# Designing a Binder for the LigA Subunit Domain of LigAB: Worked Problems

The target is the LigA subunit domain-containing protein of the extradiol ring-cleavage dioxygenase LigAB, from Emcibacter.

Target sequence: MSVNALEAALWQLYLHPGDADSFRSDAASYAADYRVTDKERELLVSVDVMGLIDHGVNSLLVLMAFQTIYGPERLHDYFDIVNAPAA

Starting binder, the first parent sequence: SEFEERKRRHLELIENMLEYVKDKEIKKYIKKVVKKAEKNENRKIVPTLFRIGELVLDILSPKKAKFLSKKIIYKKLDKLEKLASQ

Computed backbone of the complex, before any changes:
Amino acid sequence: MSVNALEAALWQLYLHPGDADSFRSDAASYAADYRVTDKERELLVSVDVMGLIDHGVNSLLVLMAFQTIYGPERLHDYFDIVNAPAA
Amino acid sequence: SEFEERKRRHLELIENMLEYVKDKEIKKYIKKVVKKAEKNENRKIVPTLFRIGELVLDILSPKKAKFLSKKIIYKKLDKLEKLASQ
Repeated sequence: MSVNALEAALWQLYLHPGDADSFRSDAASYAADYRVTDKERELLVSVDVMGLIDHGVNSLLVLMAFQTIYGPERLHDYFDIVNAPAA
Repeated sequence: SEFEERKRRHLELIENMLEYVKDKEIKKYIKKVVKKAEKNENRKIVPTLFRIGELVLDILSPKKAKFLSKKIIYKKLDKLEKLASQ
């Protein structure tokens, strides 16, 4: 699976609040520690929910990382993104 | 421990998602399964909780929910309840 390192990074964010703090402070520096492609790095740094899902990342794992980065109070933003009508 | 932290995080996430489940019968059934999982100290409960989370997310995702009748959801919850009771 080409996404193994990307999913590992999201798991670390989910399990370790210190990693989420580091990501919020400087996402690019955080992503540099993982062996991901340039495309995967872009998706991770921007927290591109639909891009991550379309790339093949497990949808629940994306939500897990999203909630950790932005807090449970912003969970509705995730659903607004994934349920948005196509433009 | 890592097991306890993963279990705690999964339980927290599922509870936060449950706020969005509108069907009271489905919500009640999910809560029953989650309660059994919370009491289970077997390490295999962590992947079971992940699967419960995936089902709840599917219920809340219109693209996937259109393929999930109540009968299918109950069947999936029954299987997950059995796993949570092991």

Every structure and every change in binding described here is a computer prediction; nothing was measured in a lab.

## 1. E5R and N16R

Problem: Both positions are on the binder's helix 1. E5 has no steady target contact, while N16 hydrogen-bonds to target Q67. What happens when both become arginine?

Solution: The E5R/N16R variant is a much poorer predicted binder, so the parent sequence stays. R16 gives up the bond to target Q67 and lies against target P72 instead, while R5 only grazes target L15 and H16. Binder L13 also loses target L60, and binder Y20 loses its bond to the backbone of target H76. Losing a polar partner for Q67 may contribute, but the two mutations are not separated.

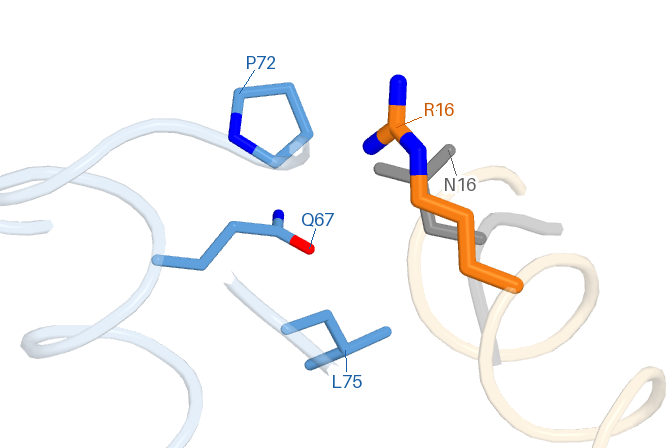
Close-up of N16R near target Q67, P72 and L75, with the old side chain in gray, the new one in orange and the target's residues in blue. Here and below, any dashes link polar atoms that lie close in one sampled model; the description keeps to bonds found in a majority of the models.

## 2. E54V

Problem: On helix 3, binder E54 hydrogen-bonds to target N58 and rests against target L60. Can a nonpolar valine do its job?

Solution: E54V is predicted to weaken binding, and the parent sequence is kept. V54 still touches target L60, but the bond to target N58 is gone. Valine's side chain cannot hydrogen-bond, which probably leaves N58 without its polar partner.

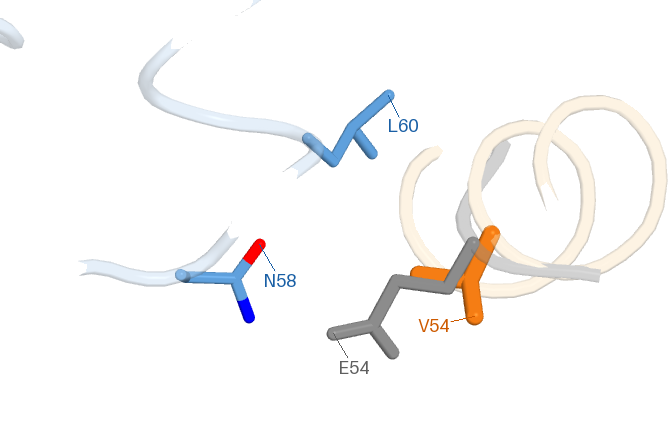
Close-up of E54V beside target N58 and L60.

## 3. G53Y and K64N

Problem: Binder G53, on helix 3, lies close to target L60 with only slight contact. K64, on helix 4, has no steady contact. What do tyrosine at 53 and asparagine at 64 do?

Solution: Predicted affinity falls sharply for the G53Y/K64N variant, and the parent sequence is unchanged. The model gives no reliable placement for the pair, so contacts cannot explain the result. Tyrosine is far larger than glycine, and crowding near L60 is one possible reason.

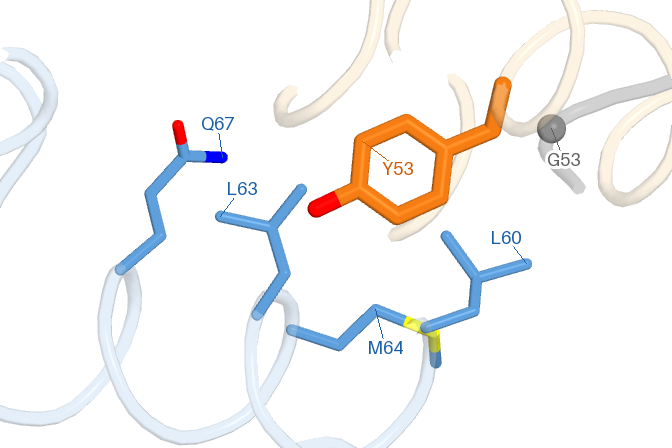
Close-up of G53Y near target L60, L63, M64 and Q67.

## 4. E4K and R9M

Problem: Binder R9, on helix 1, lies against target Y14, bonds to that residue's backbone and to target T68, and makes a bond to Y14 through its own backbone. E4, nearby, has no steady contact. What if they become methionine and lysine?

Solution: The modelled interaction gets stronger with E4K and R9M, and this variant becomes the parent sequence. M9 loses both side-chain bonds but keeps the backbone bond to target Y14, and it now covers target L15 as well as Y14. K4 still has no steady contact. A nonpolar side chain probably suits L15 better than a charged one, though E4K's share is unknown.

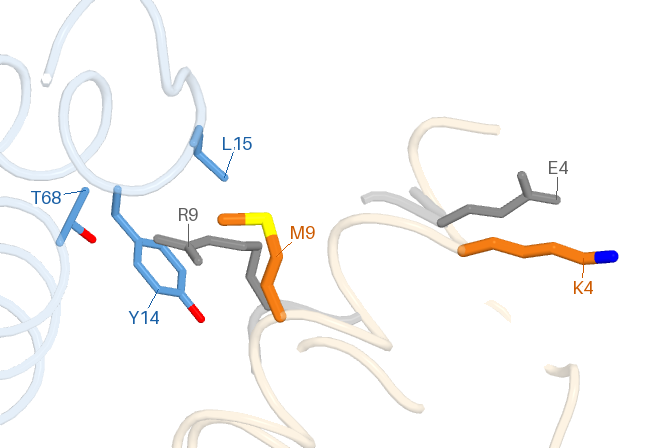
Close-up of R9M and E4K near target Y14, L15 and T68.

## 5. L13M and F50Y

Problem: Binder L13, on helix 1, touches target L60, L63 and M64. Binder F50, on helix 3, covers target W11, N58, L60 and M64. Do a methionine and a tyrosine serve as well?

Solution: L13M and F50Y together are predicted to be harmless, leaving binding about the same, and the parent sequence is retained. M13 loses target L63 but keeps L60 and M64. Y50 keeps W11, L60 and M64, and hydrogen-bonds to target N58. Both replacements stay large and mostly nonpolar, which may be why little changes.

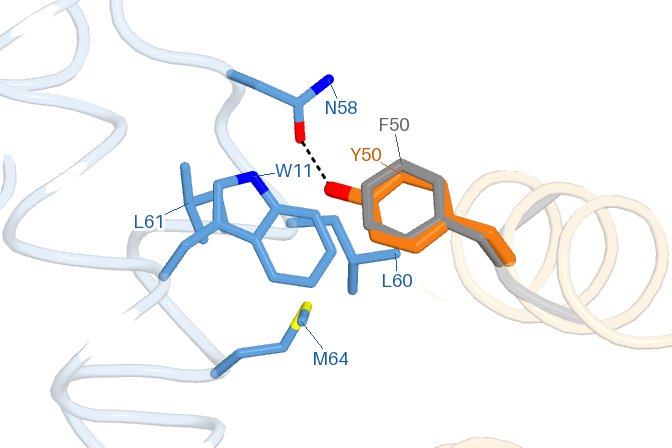
Close-up of F50Y near target W11, N58, L60, L61 and M64.

## 6. M9E and N16R

Problem: M9 now covers target Y14 and L15, and N16 still bonds to target Q67. What follows from glutamate at 9 and arginine at 16?

Solution: The M9E/N16R variant is predicted to be very harmful, and the parent sequence stands. E9 keeps only its backbone bond to target Y14. R16 holds on to Q67 this time and adds contact with target P72. Elsewhere, binder H10 loses its side-chain bond to and packing against Y14, and binder L13 loses target L60. A charge facing nonpolar L15 is a likely cost, but the variant does not isolate it.

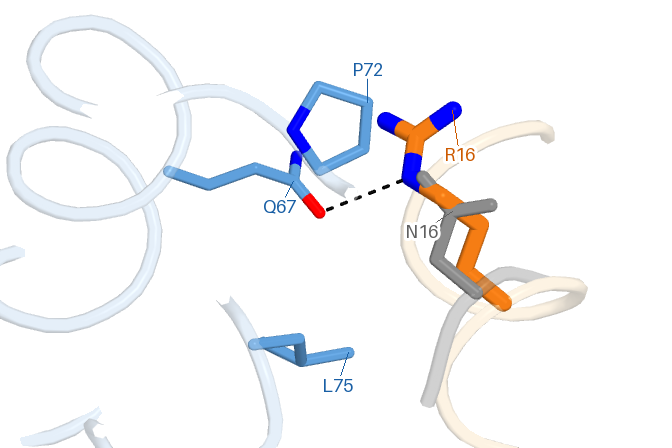
Close-up of N16R near target Q67, P72 and L75.

## 7. N16L

Problem: Target Q67 and P72 both lie within reach of binder position 16. Is a nonpolar leucine a good replacement for asparagine?

Solution: Predicted affinity falls with N16L, so the parent sequence remains. L16 reaches target P72 but no longer bonds to target Q67, and binder L13 loses target L60. Leucine cannot hydrogen-bond through its side chain, and contact with the proline apparently does not make up for that.

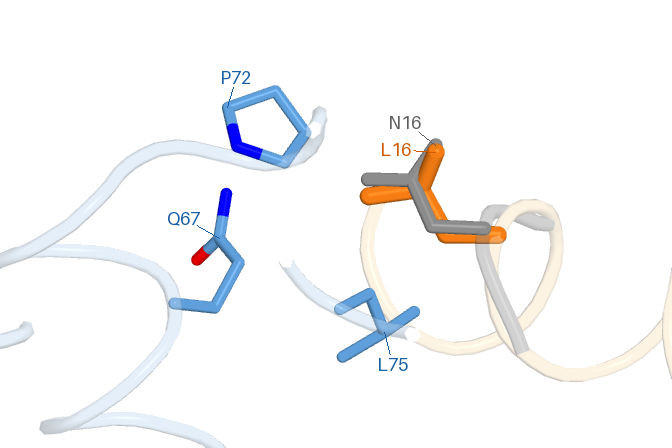
Close-up of N16L near target Q67, P72 and L75.

## 8. R6F and H10L

Problem: On helix 1, binder R6 touches target L15, while H10 lies against target Y14 and bonds to it through both side chain and backbone. What do phenylalanine at 6 and leucine at 10 bring?

Solution: R6F and H10L give a much poorer predicted binder, and the parent sequence holds. F6 moves from target L15 to W11 and Y14, but L10 loses every Y14 contact and only brushes target M64. Binder M17 gains target F79, while M9 loses L15 and Y20 loses target L75. Leucine lacks an aromatic ring to set against Y14, a plausible part of the cost.

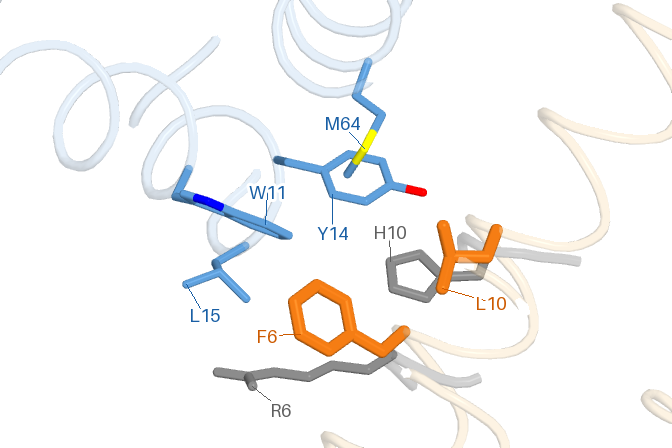
Close-up of H10L and R6F near target W11, Y14, L15 and M64.

## 9. E54R

Problem: Arginine, like glutamate, can hydrogen-bond, but it carries the opposite charge. Does it work at binder position 54?

Solution: E54R is predicted to weaken binding, and the parent sequence stays in place. R54 keeps its bond to target N58, adds one to target S59 and still touches target L60. However, binder L13 and M17 both lose L60. The longer, positively charged side chain may disturb this nonpolar neighborhood; the bonds at 54 alone would not predict the drop.

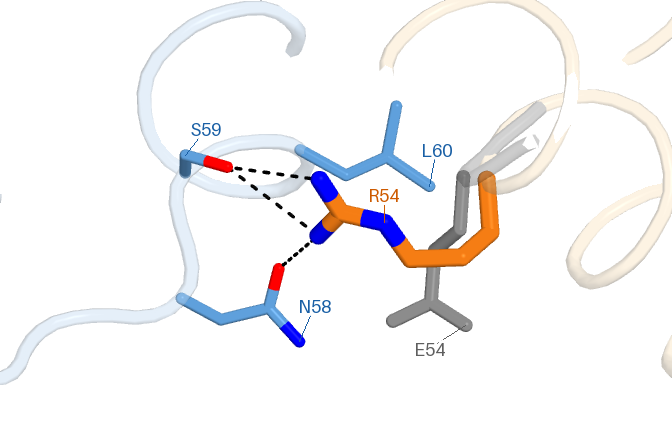
Close-up of E54R near target N58, S59 and L60.

## 10. R6F and L13A

Problem: Phenylalanine at 6 is now paired with alanine at 13. How much does the size of L13 matter?

Solution: The modelled interaction gets much weaker with R6F and L13A, leaving the parent sequence as it was. A13 keeps target M64 but loses L60 and L63, and binder F50 loses M64. F6 touches target W11 and L15. Alanine is probably too small to fill leucine's place, though R6F may also play a part.

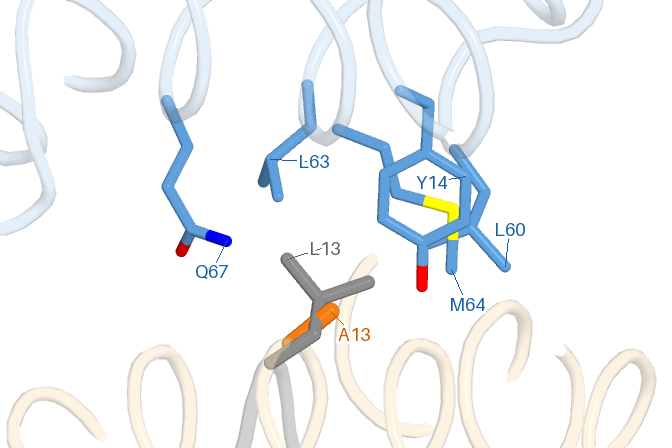
Close-up of L13A near target Y14, L60, L63, M64 and Q67.

## 11. L13I, N16K, F50L and S61A

Problem: Three of these binder positions make clear target contacts: L13, N16 and F50. S61, in a loop, only skims target N83. What happens when all four change together?

Solution: The four mutations are together predicted to be very harmful, and the parent sequence is kept. The model offers no trustworthy placement of this variant, so its contacts explain nothing, and no single mutation can be blamed.

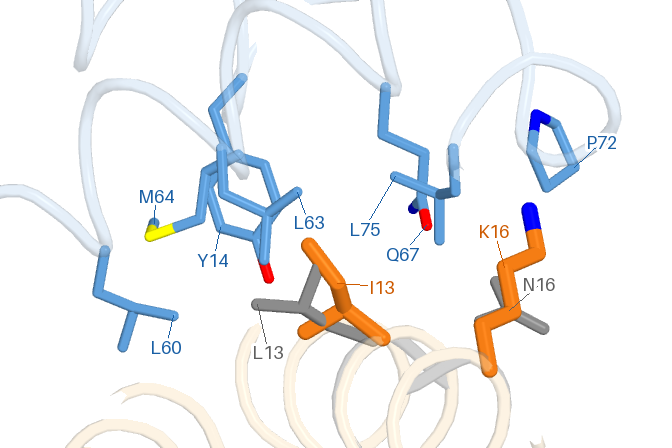
Close-up of L13I and N16K, with the variant laid onto the earlier design's pose, near target Y14, L60, L63, M64, Q67, P72 and L75.

## 12. R6K, H10N, L57M and P62L

Problem: On helix 3, binder L57 covers target S59, L60 and F79; on helix 4, P62 touches target N83. What do these four fairly conservative replacements do?

Solution: R6K, H10N, L57M and P62L together make a poorer predicted binder, and the parent sequence carries on. K6 keeps target L15, M57 adds target L63, and L62 adds a backbone bond to N83. N10 keeps both bonds to target Y14 but no longer lies against it. Binder L13 and M17 lose target L60 while gaining Q67 and F79 respectively, and Y20 loses its bond to the backbone of H76. The missing aromatic ring at 10 may matter, but the mutations are not separated.

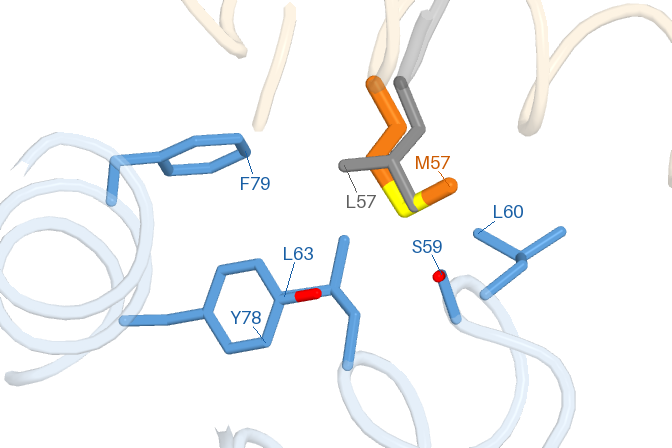
Close-up of L57M near target S59, L60, L63, Y78 and F79.

## 13. Y20F, G53R, L57D and L60F

Problem: Binder Y20 touches target L75, H76 and F79 and bonds to the backbone of H76. Binder L60, on helix 3, also meets F79. What if both become phenylalanine, with arginine at 53 and aspartate at 57?

Solution: Predicted affinity falls steeply for the Y20F/G53R/L57D/L60F variant, and the parent sequence does not change. No dependable pose is available, so the contacts cannot say which mutation does the damage.

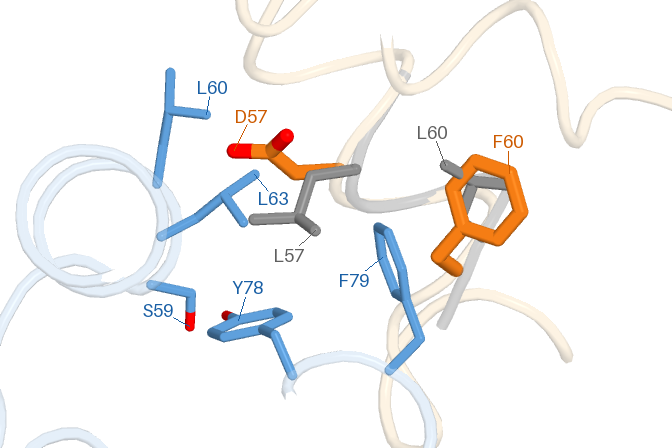
Close-up of L57D and L60F, with the variant laid onto the earlier design's pose, near target S59, L60, L63, Y78 and F79.

## 14. P62K

Problem: Binder P62 starts helix 3's neighbor, helix 4, in contact with target N83. What does lysine do there by itself?

Solution: P62K is predicted to be helpful, and it joins the parent sequence. K62 still touches target N83 and adds a backbone hydrogen bond to it. Binder L57 also gains target L63 and Y78. The extra polar contact with N83 is a reasonable explanation, although leucine at 62 makes the same bond within the weaker variant of problem 12.

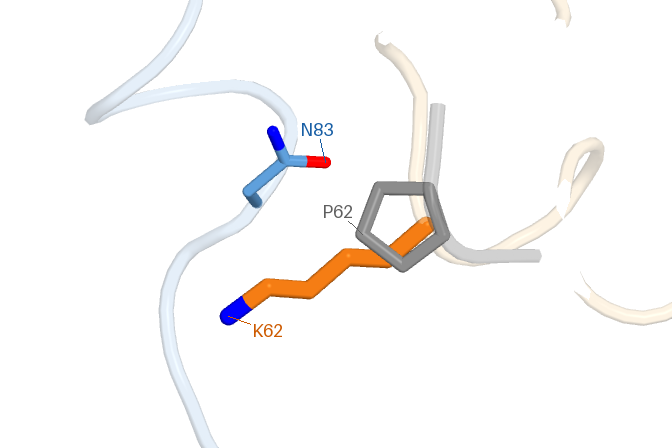
Close-up of P62K at target N83.

## 15. H10F, V46L, L57N and S61T

Problem: H10 touches target W11 and Y14 and bonds to Y14, and L57 covers a nonpolar patch. V46, on helix 3, has no steady contact, and S61 only skims target V82 and N83. What do phenylalanine, asparagine, leucine and threonine do at 10, 57, 46 and 61?

Solution: H10F, V46L, L57N and S61T together are predicted to strengthen binding, and all four enter the parent sequence. F10 loses both bonds to target Y14 but stays against W11 and Y14. N57 exchanges its whole nonpolar patch for one bond to target S59, and binder L13 loses target L60. L46 and T61 change little at the interface. A nonpolar aromatic ring probably suits W11 and Y14, but the gain cannot be assigned to one mutation.

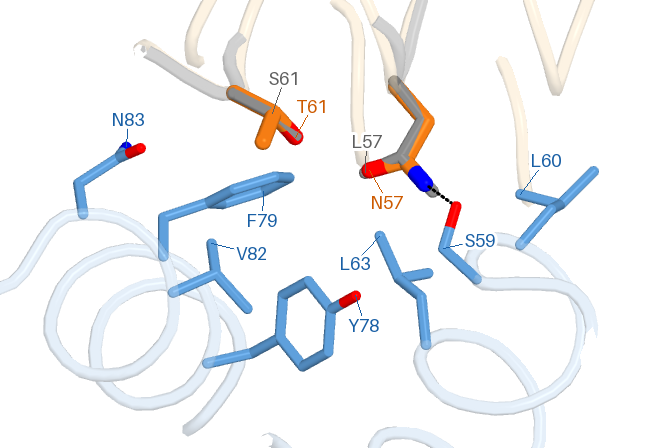
Close-up of L57N and S61T near target S59, L60, L63, Y78, F79, V82 and N83.

## 16. N57F and L60Y

Problem: N57 now bonds to target S59, and binder L60 touches target F79 with a backbone bond to N83. Do larger aromatic side chains improve this end of helix 3?

Solution: N57F and L60Y are together predicted to be very harmful, so the parent sequence persists. F57 regains target S59, L60, L63, Y78 and F79 without the S59 bond, and Y60 keeps its predecessor's contacts. Yet binder Y20 loses F79 and F50 loses N58. Added bulk may be displacing these neighbors.

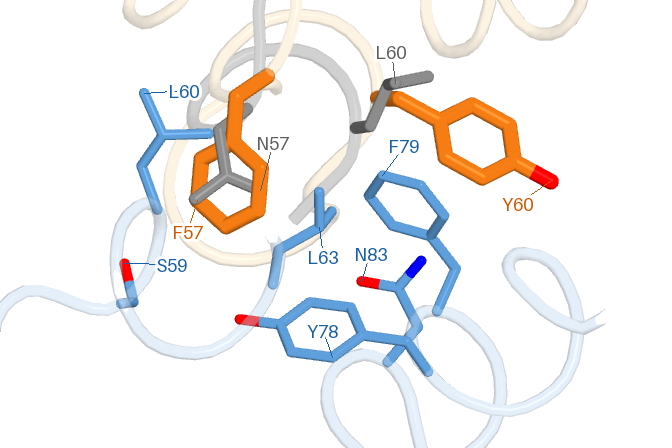
Close-up of N57F and L60Y near target S59, L60, L63, Y78, F79 and N83.

## 17. M9Y and N57Y

Problem: Tyrosine combines an aromatic ring with a polar group. Does it suit binder positions 9 and 57?

Solution: The M9Y/N57Y variant is a poorer predicted binder, and the parent sequence is retained. Y9 gains target M64 and a bond to T68, but loses L15 and its backbone bond to Y14. Y57 covers the nonpolar patch and bonds to target Y78. Although F10, M17 and T61 gain contacts too, binder R6 loses L15 and Y20 loses F79. The added contacts do not explain the decline; extra bulk is one possibility.

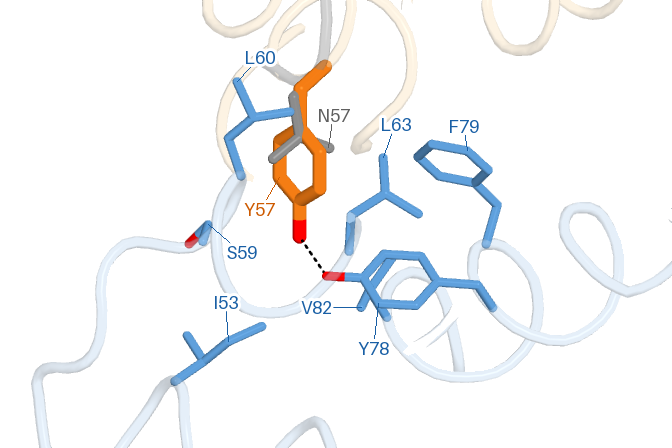
Close-up of N57Y near target I53, S59, L60, L63, Y78, F79 and V82.

## 18. R6F, F50R, L60A and K62L

Problem: F50 is a broad nonpolar contact on helix 3. What happens when it becomes arginine, alongside phenylalanine at 6, alanine at 60 and leucine at 62?

Solution: R6F, F50R, L60A and K62L together are predicted to weaken binding greatly, and the parent sequence stays. R50 keeps target W11 but loses N58, L60 and M64. Positions 6, 60 and 62 keep their contacts, while F10 trades target Y14 for M64 and L13 gains L63. A charged side chain probably suits F50's nonpolar surroundings badly, though the others may contribute.

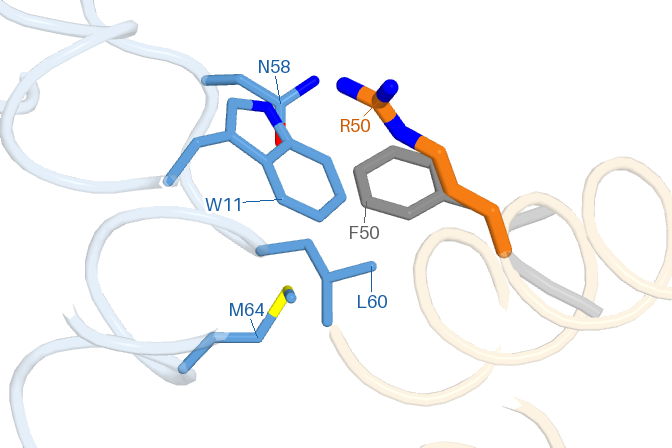
Close-up of F50R near target W11, N58, L60 and M64.

## 19. Y20F and E54Y

Problem: Y20F removes only a hydroxyl group, and E54Y replaces a charge with an aromatic ring. Are these tolerated together?

Solution: Y20F and E54Y are together predicted to be harmful, and the parent sequence is unchanged. F20 still touches target L75, H76 and F79 but loses its bond to the backbone of H76. Y54 keeps its bond to target N58 and adds packing there, while F50 loses N58. Without a hydroxyl, phenylalanine cannot replace Y20's bond, a likely part of the cost.

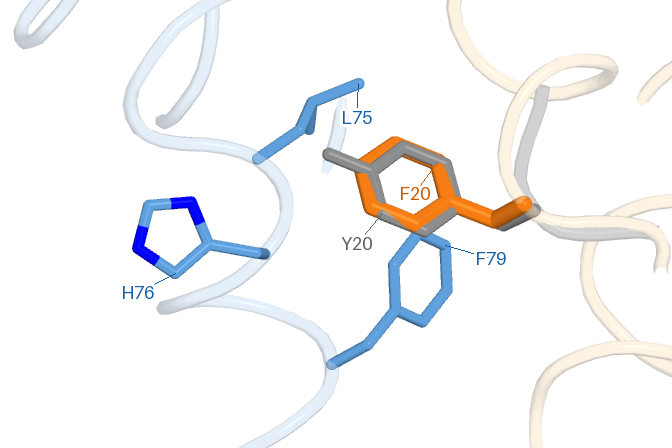
Close-up of Y20F near target L75, H76 and F79.

## The best design

The best predicted binder is the variant from problem 15, which carries E4K, R9M, H10F, V46L, L57N, S61T and P62K. Its predicted binding is far stronger than the starting design's.

Final binder sequence: SEFKERKRMFLELIENMLEYVKDKEIKKYIKKVVKKAEKNENRKILPTLFRIGELVNDILTKKKAKFLSKKIIYKKLDKLEKLASQ

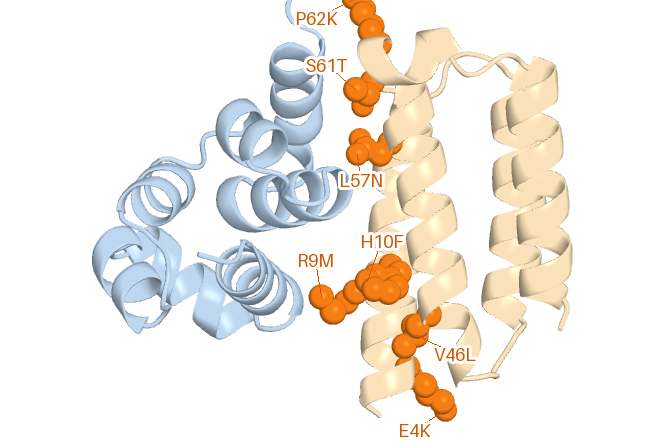
The whole final complex, with the target in pale blue, the binder in pale orange and the side chains that differ from the start as orange spheres.

## What this target wants from a binder

The predictions favor a mostly nonpolar helix 1 face with a few well-placed polar groups. Position 9 favors methionine against target Y14 and L15, and position 10 an aromatic ring against W11 and Y14. Position 13 favors a large nonpolar side chain; alanine appears only in a much weaker pair. Position 16 favors asparagine for target Q67: leucine alone is worse, and arginine fares badly in two pairs. Tyrosine is the safer choice at 20, where phenylalanine appears only in weaker combinations.

On helix 3, position 50 favors phenylalanine, with tyrosine apparently tolerated. Position 54 favors glutamate: valine and arginine each do worse alone. Position 57 accepts asparagine in the best design, while the bulky aromatics tried there come in weaker pairs. Lysine at 62, tested alone, is favored beside target N83.

The things to avoid are charge in the nonpolar contacts at 9 and 50, and large side chains at G53, although these warnings rest on combined mutations. More contacts do not guarantee a better prediction.